# Mutations in a minibinder against Cas2

The target was the CRISPR-associated endoribonuclease Cas2.

Target sequence: MYVILVYDIGEKRVTRVLKACRAYLNWVQNSVFEGEISEAKLEELKLRLKKIMKEKEDAVLIYRLGDQRYMKKEVLGQEKSPLDTFL

Starting binder sequence: GMTRKEKEEKVEKIQRAIDRLSRRINTGMTTKEFAVMVMAEVRAAGSGEDAEIMLNELREAYNEAQKDIEGNERDRKILMEELAEARAALQ

A model of the two together, with the target as the first chain:
Amino acid sequence: MYVILVYDIGEKRVTRVLKACRAYLNWVQNSVFEGEISEAKLEELKLRLKKIMKEKEDAVLIYRLGDQRYMKKEVLGQEKSPLDTFL
Amino acid sequence: GMTRKEKEEKVEKIQRAIDRLSRRINTGMTTKEFAVMVMAEVRAAGSGEDAEIMLNELREAYNEAQKDIEGNERDRKILMEELAEARAALQ
């Protein structure tokens, strides 16, 4: 399958996230990776990223293409609206 | 009623949430820009069923990112109003 991976990672952790992604995907530009990847390798990458990320501050967005008839979006980390905290 | 320290902490918390929403909006903008770039490359490489499937999936990624941007912009506007109220409470 083809993936587009975009991240928003804190400065203290961004170098480690970049190194993890480079092992699986092609670096395109700041915070963007892409490439062909198997389901098994994507799951390995996701596990590595979860060990580095700070879930309440960081986010990794994964857009999956060519795996099904439609695009599938996955999010690691901060998914909740900040409004849920104030409402 | 809240203490002055509690009011100050609320202001800081709202500001951090606004900053996080701004970063997520930027992430969405980056996604849209990259999707458009890849769509142009797919179109330039040719036509056919495989190209049309890929273009459709890229359009879906673009639209999902746009939806996220719009939701985050709406939430940020709400928090900006809350910030103004929280700051007024300190005066």

All structures and changes in binding described here were computed predictions, not measurements.

Trial 1. The starting binder, the first baseline, received L21I in helix 1 and D75V in helix 2. L21 had rested against target P82, while D75 had hydrogen-bonded to target S81 and touched L83. Following these mutations, the binder was predicted to bind far more weakly. No reliable bound structure emerged. The missing hydrogen-bonding group or the two β-branched side chains, which sit less comfortably in helices, could have been responsible.

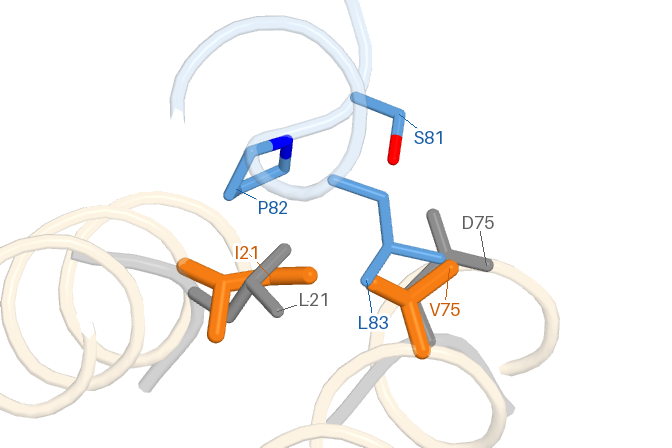
Binder L21I and D75V near target S81, P82 and L83, with old side chains gray, new ones orange and target residues blue. Each close-up shows one of several predicted models, with close polar atoms joined by dashes; the text goes by what most predictions agree on, which may be fewer bonds.

Trial 2. E57V and D75S both altered helix 2. E57 had lain against target L65 and Y70 and hydrogen-bonded to the G66 backbone; D75 had met target S81 and L83. This variant fell far short of the baseline in predicted binding. Its position on the target was uncertain. Having been replaced in both trials, D75 came under suspicion, although it had not been changed alone.

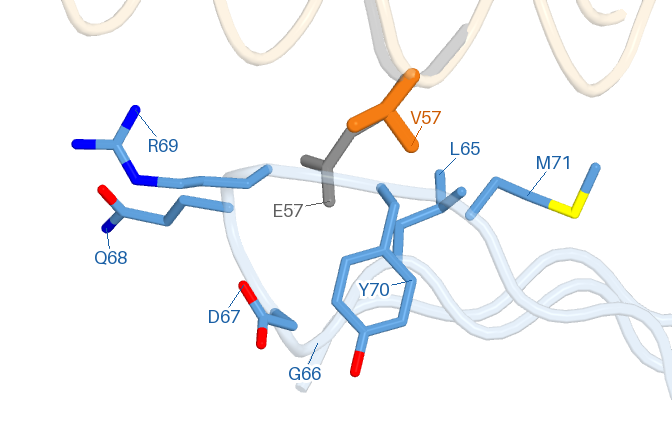
Binder E57V beside the target segment from L65 to M71.

Trial 3. K13Q changed a helix 1 residue touching target F86, and E57K reversed the charge beside target L65, G66 and Y70. Against the baseline, the pair likely tied on predicted binding and was not kept. Q13 still touched target F86. K57 preserved the old contacts and added target R69, M71 and a hydrogen bond to the Q68 backbone, while packing elsewhere was both gained and lost. Position 57 apparently did not require a negative charge.

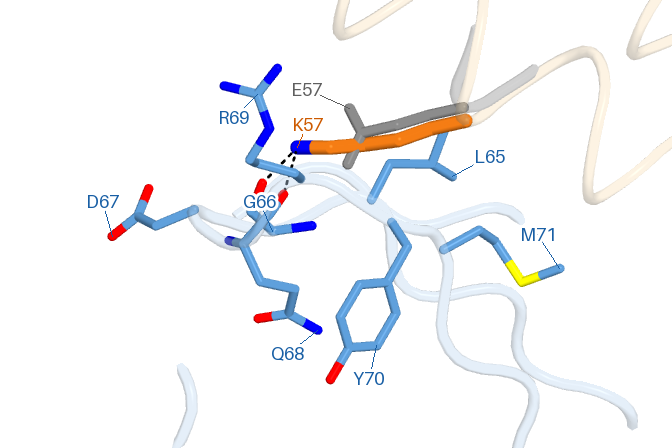
Binder E57K with target residues L65 through M71.

Trial 4. R24Q in helix 1 was paired with I78F in helix 2. R24 had formed a salt bridge with target D8, hydrogen-bonded to the backbone of target E57 and touched target A59; I78 had leaned on target L83. With both mutations, the binder was expected to bind about as strongly as before, and the baseline stood. Q24 only grazed target Q78, K80 and P82, while F78 stayed on target L83. The arginine's interactions seemed dispensable, unless the phenylalanine made up for them.

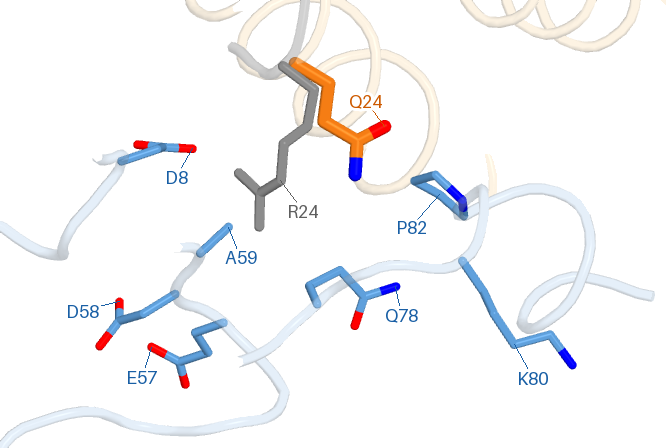
Binder R24Q amid target D8, E57, A59, Q78, K80 and P82.

Trial 5. R23F replaced a helix 1 arginine that made a salt bridge with target D8. In helix 2, E60M replaced a glutamate that touched target Y70 and M71 and hydrogen-bonded to the latter's backbone. The binder carrying both was predicted to underperform the baseline by a wide margin. It could not be placed with confidence. Neither hydrophobic replacement could reproduce the original polar interaction, so either might have been costly.

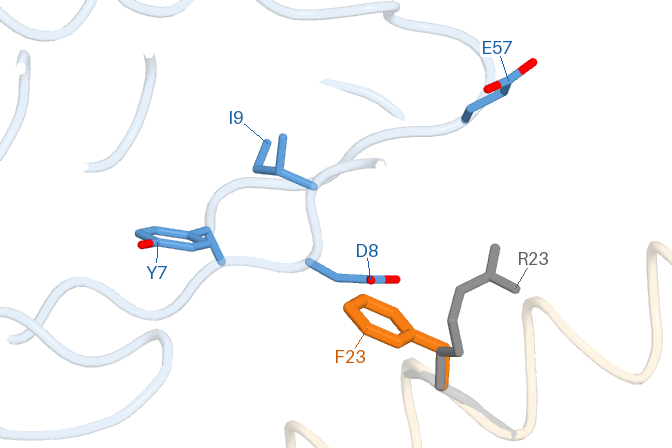
Binder R23F, laid onto the baseline pose, near target Y7, D8, I9 and E57.

Trial 6. L21W and R24K changed neighboring turns of helix 1, where L21 had touched target P82 and R24 had engaged target D8, E57 and A59. In the prediction, the pair lost heavily to the baseline. There was no dependable complex to inspect. Because position 24 had already accepted glutamine, the bulky tryptophan seemed a likelier cause than the charge-preserving lysine.

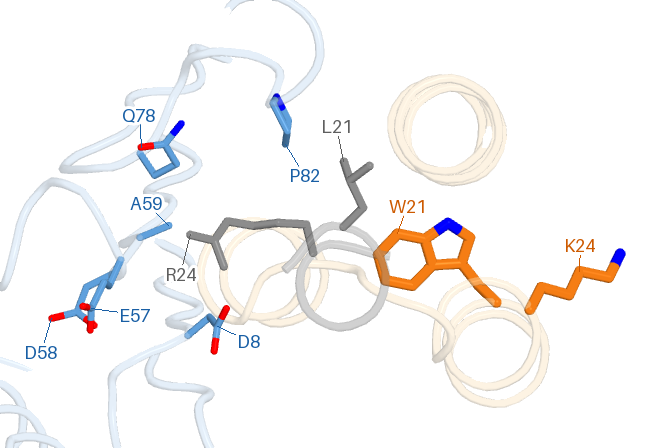
Binder L21W and R24K, overlaid on the baseline pose, with target D8, E57, A59 and P82.

Trial 7. L21F and F34L exchanged residue types within helix 1. L21 had contacted target P82, and F34 had covered target I4, V28, V32 and E34 on the β-sheet. After the exchange, computed binding was far weaker, and the binding mode was unresolved. A ring may have crowded position 21, or leucine may have covered too little of the sheet.

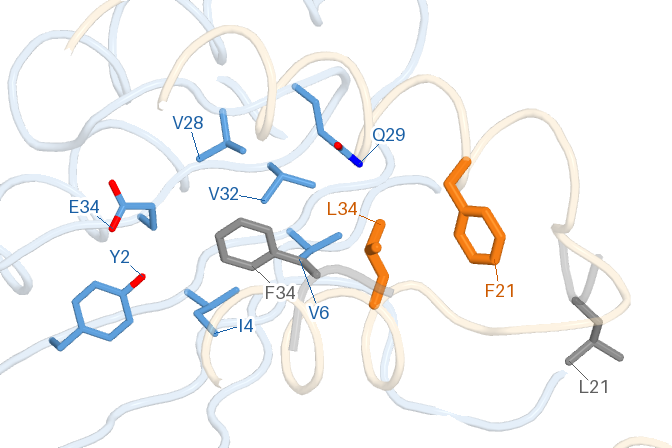
Binder F34L and L21F, placed on the baseline pose, with target I4, V28, V32 and E34.

Trial 8. E82F alone replaced a helix 2 glutamate that had made no consistent contact with the target. This binder outperformed the baseline in predicted binding and became the new baseline. F82 settled against target L83, F86 and L87, and covering this hydrophobic cluster probably explained the gain. Elsewhere, binder R24 acquired a hydrogen bond to the target K80 backbone, while binder A17 and T27 lost touch with target P82 and L61, respectively.

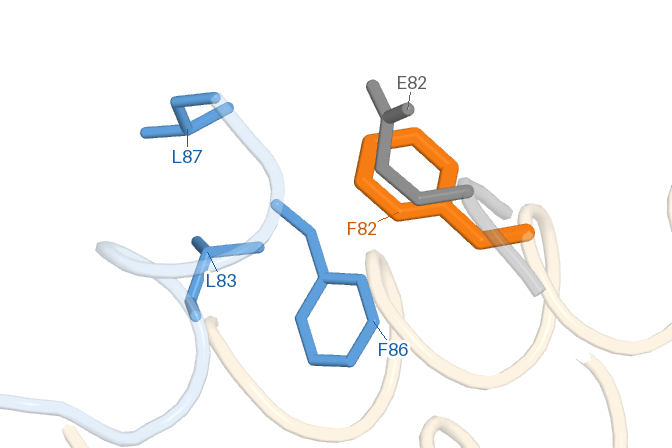
Binder E82F beside target L83, F86 and L87.

Trial 9. R23E and R24N removed adjacent arginines from helix 1. R23 had paired with target D8, while R24, in this baseline, had touched target P82 and the K80 backbone. Against the baseline, the mutations were a large predicted loss, and no convincing bound arrangement was found. Glutamate at position 23 would have faced the like charge of target D8, a plausible cause, although R24N may have contributed.

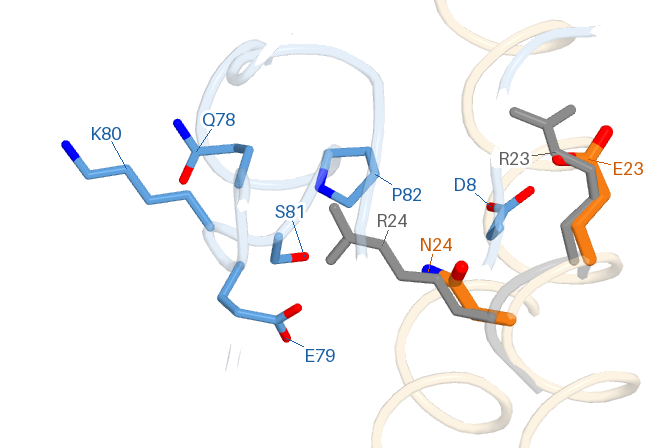
Binder R23E and R24N, laid onto the baseline pose, near target D8, K80 and P82.

Trial 10. R23K altered the partner of target D8. E57Y replaced a glutamate that touched target L65, R69 and Y70 and hydrogen-bonded to the G66 and Y70 backbones. Following these mutations, modelled binding was far weaker. Yet K23 kept the salt bridge, and Y57 contacted target L65, G66, R69, Y70 and M71. The backbone hydrogen bonds disappeared, and binder E60 slipped off target Y70, but the contacts did not clearly explain so large a drop.

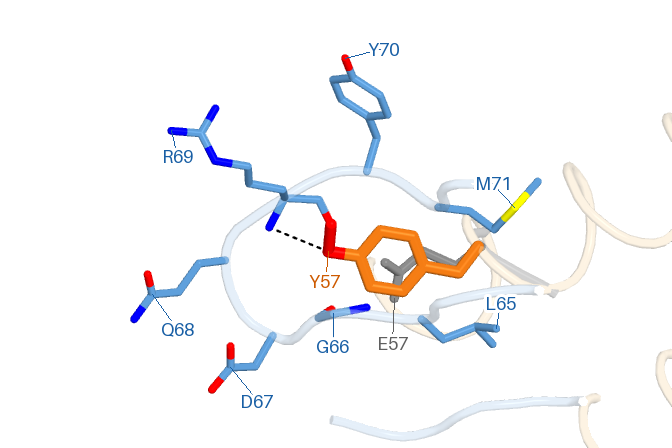
Binder E57Y alongside target L65, G66, R69, Y70 and M71.

Trial 11. T31I changed a single helix 1 residue that had sat against target Y63. The resulting binder trailed far behind the baseline in predicted binding, with no trustworthy placement on the target. Both side chains are β-branched, so the cause was probably isoleucine's extra bulk or the loss of the threonine hydroxyl.

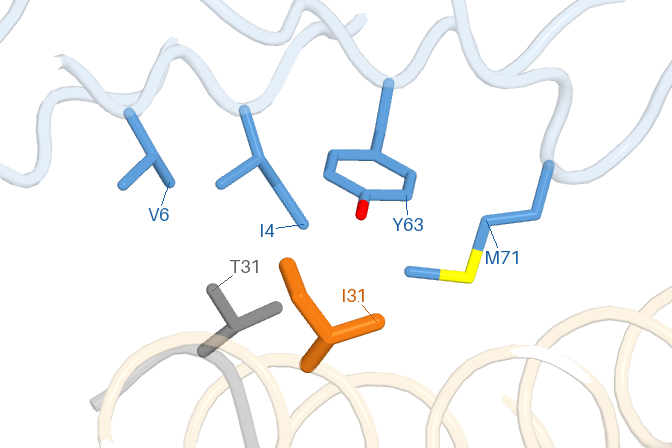
Binder T31I, overlaid on the baseline pose, with target I4, V6, Y63 and M71.

Trial 12. In helix 2, I53V shortened a side chain touching target R69, and A61L enlarged one touching target Y63. Against the baseline, the pair likely lost on predicted binding. Both residues kept their partners, and binder E57 added a contact with target M71, so the contacts offered no clear reason. Leucine may have been too long for its site, or valine too short at position 53.

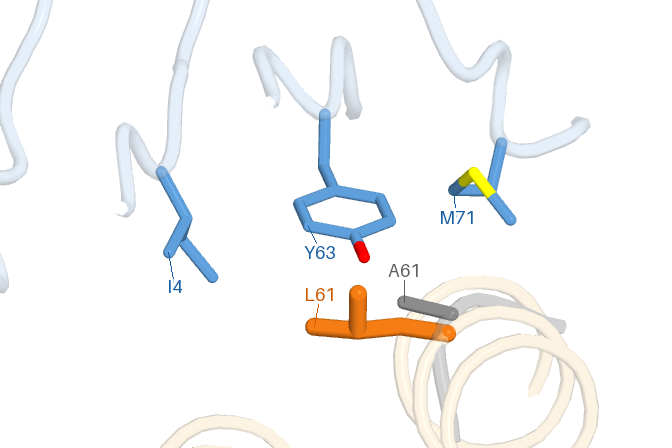
Binder A61L near target I4, Y63 and M71.

Trial 13. R23A cut back the helix 1 side chain that had lain against target D8 and formed a salt bridge with it. After this one mutation, the binder was expected to bind far more weakly, and no well-defined complex remained. This isolated R23 as important, most likely through its pairing with the aspartate, and fitted the earlier losses involving phenylalanine and glutamate. The lysine result suggested that charge alone might not suffice.

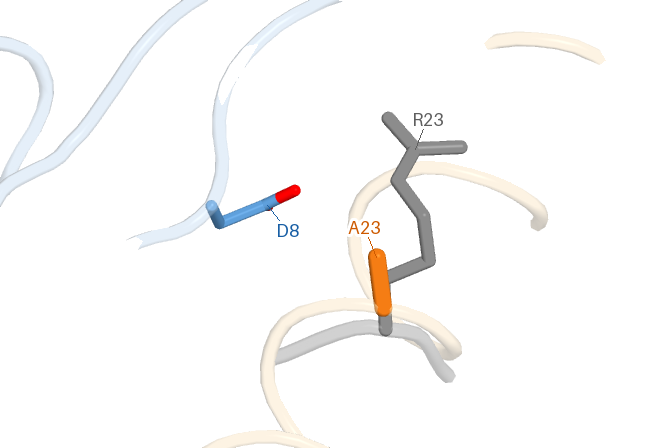
Binder R23A, placed on the baseline pose, opposite target D8.

Trial 14. E57F and A61V lay a turn apart in helix 2. E57 had engaged target L65, G66, R69 and Y70, and A61 had touched target Y63. The binder carrying both surpassed the baseline in predicted binding and replaced it. F57 lay across target Y2, I4, Y63, R64, L65 and M71, while V61 stayed on target Y63. Target L65 traded its contacts with binder M54 and L58 for one with binder I53, and binder E60 left target Y70. The ring reached a largely hydrophobic part of the sheet that tyrosine had not, which may have outweighed the lost hydrogen bonds, but neither mutation was tested alone.

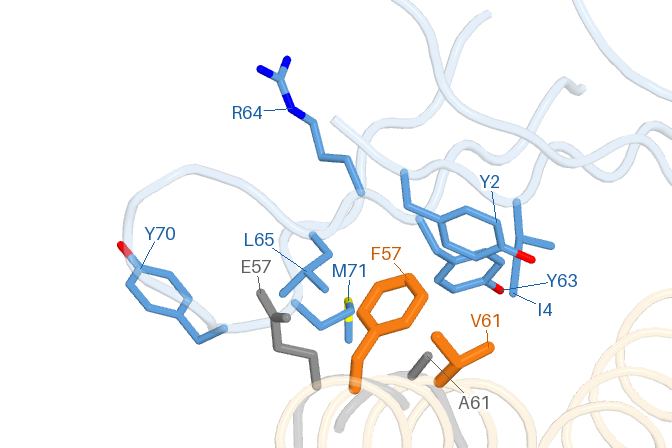
Binder E57F and A61V with target Y2, I4, Y63, R64, L65 and M71.

Trial 15. R20L replaced a helix 1 residue resting on target P82, and E60A removed a glutamate that touched target M71 and hydrogen-bonded to its backbone. The predicted result was a likely tie with the baseline, and the pair was set aside. L20 and A60 still touched their respective partners, although the hydrogen bond was gone and binder R24 left target P82. Neither charged side chain appeared essential.

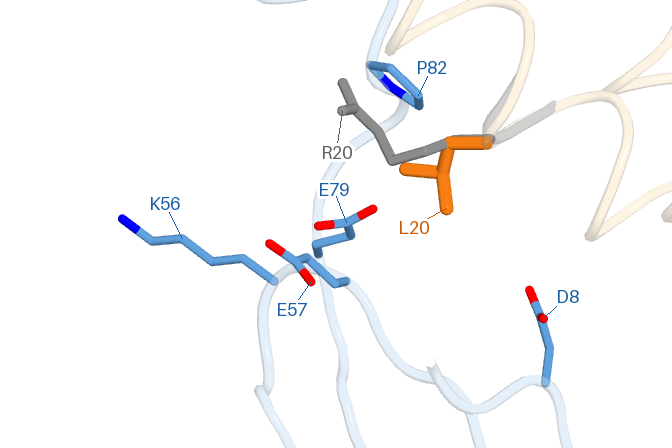
Binder R20L amid target D8, K56, E57, E79 and P82.

Trial 16. R20L was combined with T27M, also in helix 1. R20 had touched target P82, and T27 only target V6. Following these mutations, the binder was predicted to bind more strongly, and both were kept. L20 remained on target P82, while M27 extended across target V6, Y7, D8, A59 and L61. Binder A17 regained target P82, and binder R24 moved from target K80 and P82 back to A59. Since R20L had already appeared in a tie, methionine's flexible reach seemed the likelier source of the gain, though it was not isolated.

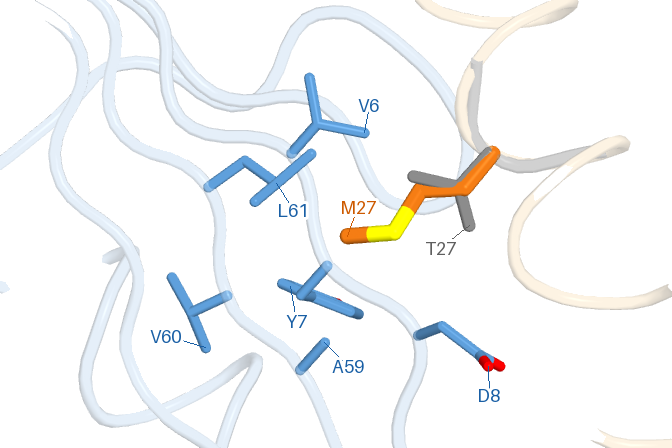
Binder T27M beside target V6, Y7, D8, A59 and L61.

The best design came from trial 16. It carried R20L, T27M, E57F, A61V and E82F, had a confidently modelled interface, and was predicted to bind far better than the start.

Final binder sequence: GMTRKEKEEKVEKIQRAIDLLSRRINMGMTTKEFAVMVMAEVRAAGSGEDAEIMLNFLREVYNEAQKDIEGNERDRKILMEFLAEARAALQ

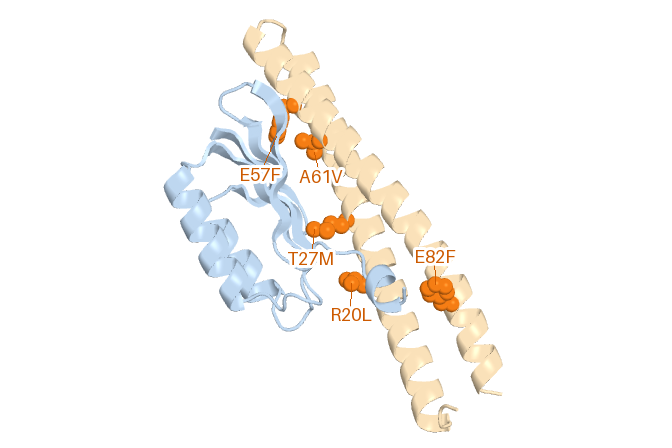
The final complex, with the target pale blue, the binder pale orange and side chains differing from the start as orange spheres.

Overall, the predictions favored hydrophobic coverage of two target surfaces. On the patch formed by target L83, F86 and L87, phenylalanine at binder position 82 helped by itself. On the β-sheet, the favored binder residues were a long, flexible methionine at 27, phenylalanine at 57 and a compact valine at 61, each judged as part of a double mutation. The clearest polar requirement was binder R23 opposite target D8, and the small binder T31 was preferred against target Y63.

The predictions also supported keeping binder L21, F34 and D75, though only through paired mutations, while positions 13, 20, 24, 60 and 78 tolerated at least one substitution. They argued against replacing R23, against isoleucine at 31 and, less certainly, against aromatic rings at 21 or leucine at 61. Added hydrophobic bulk appeared most useful where it reached target residues that the old side chain had missed.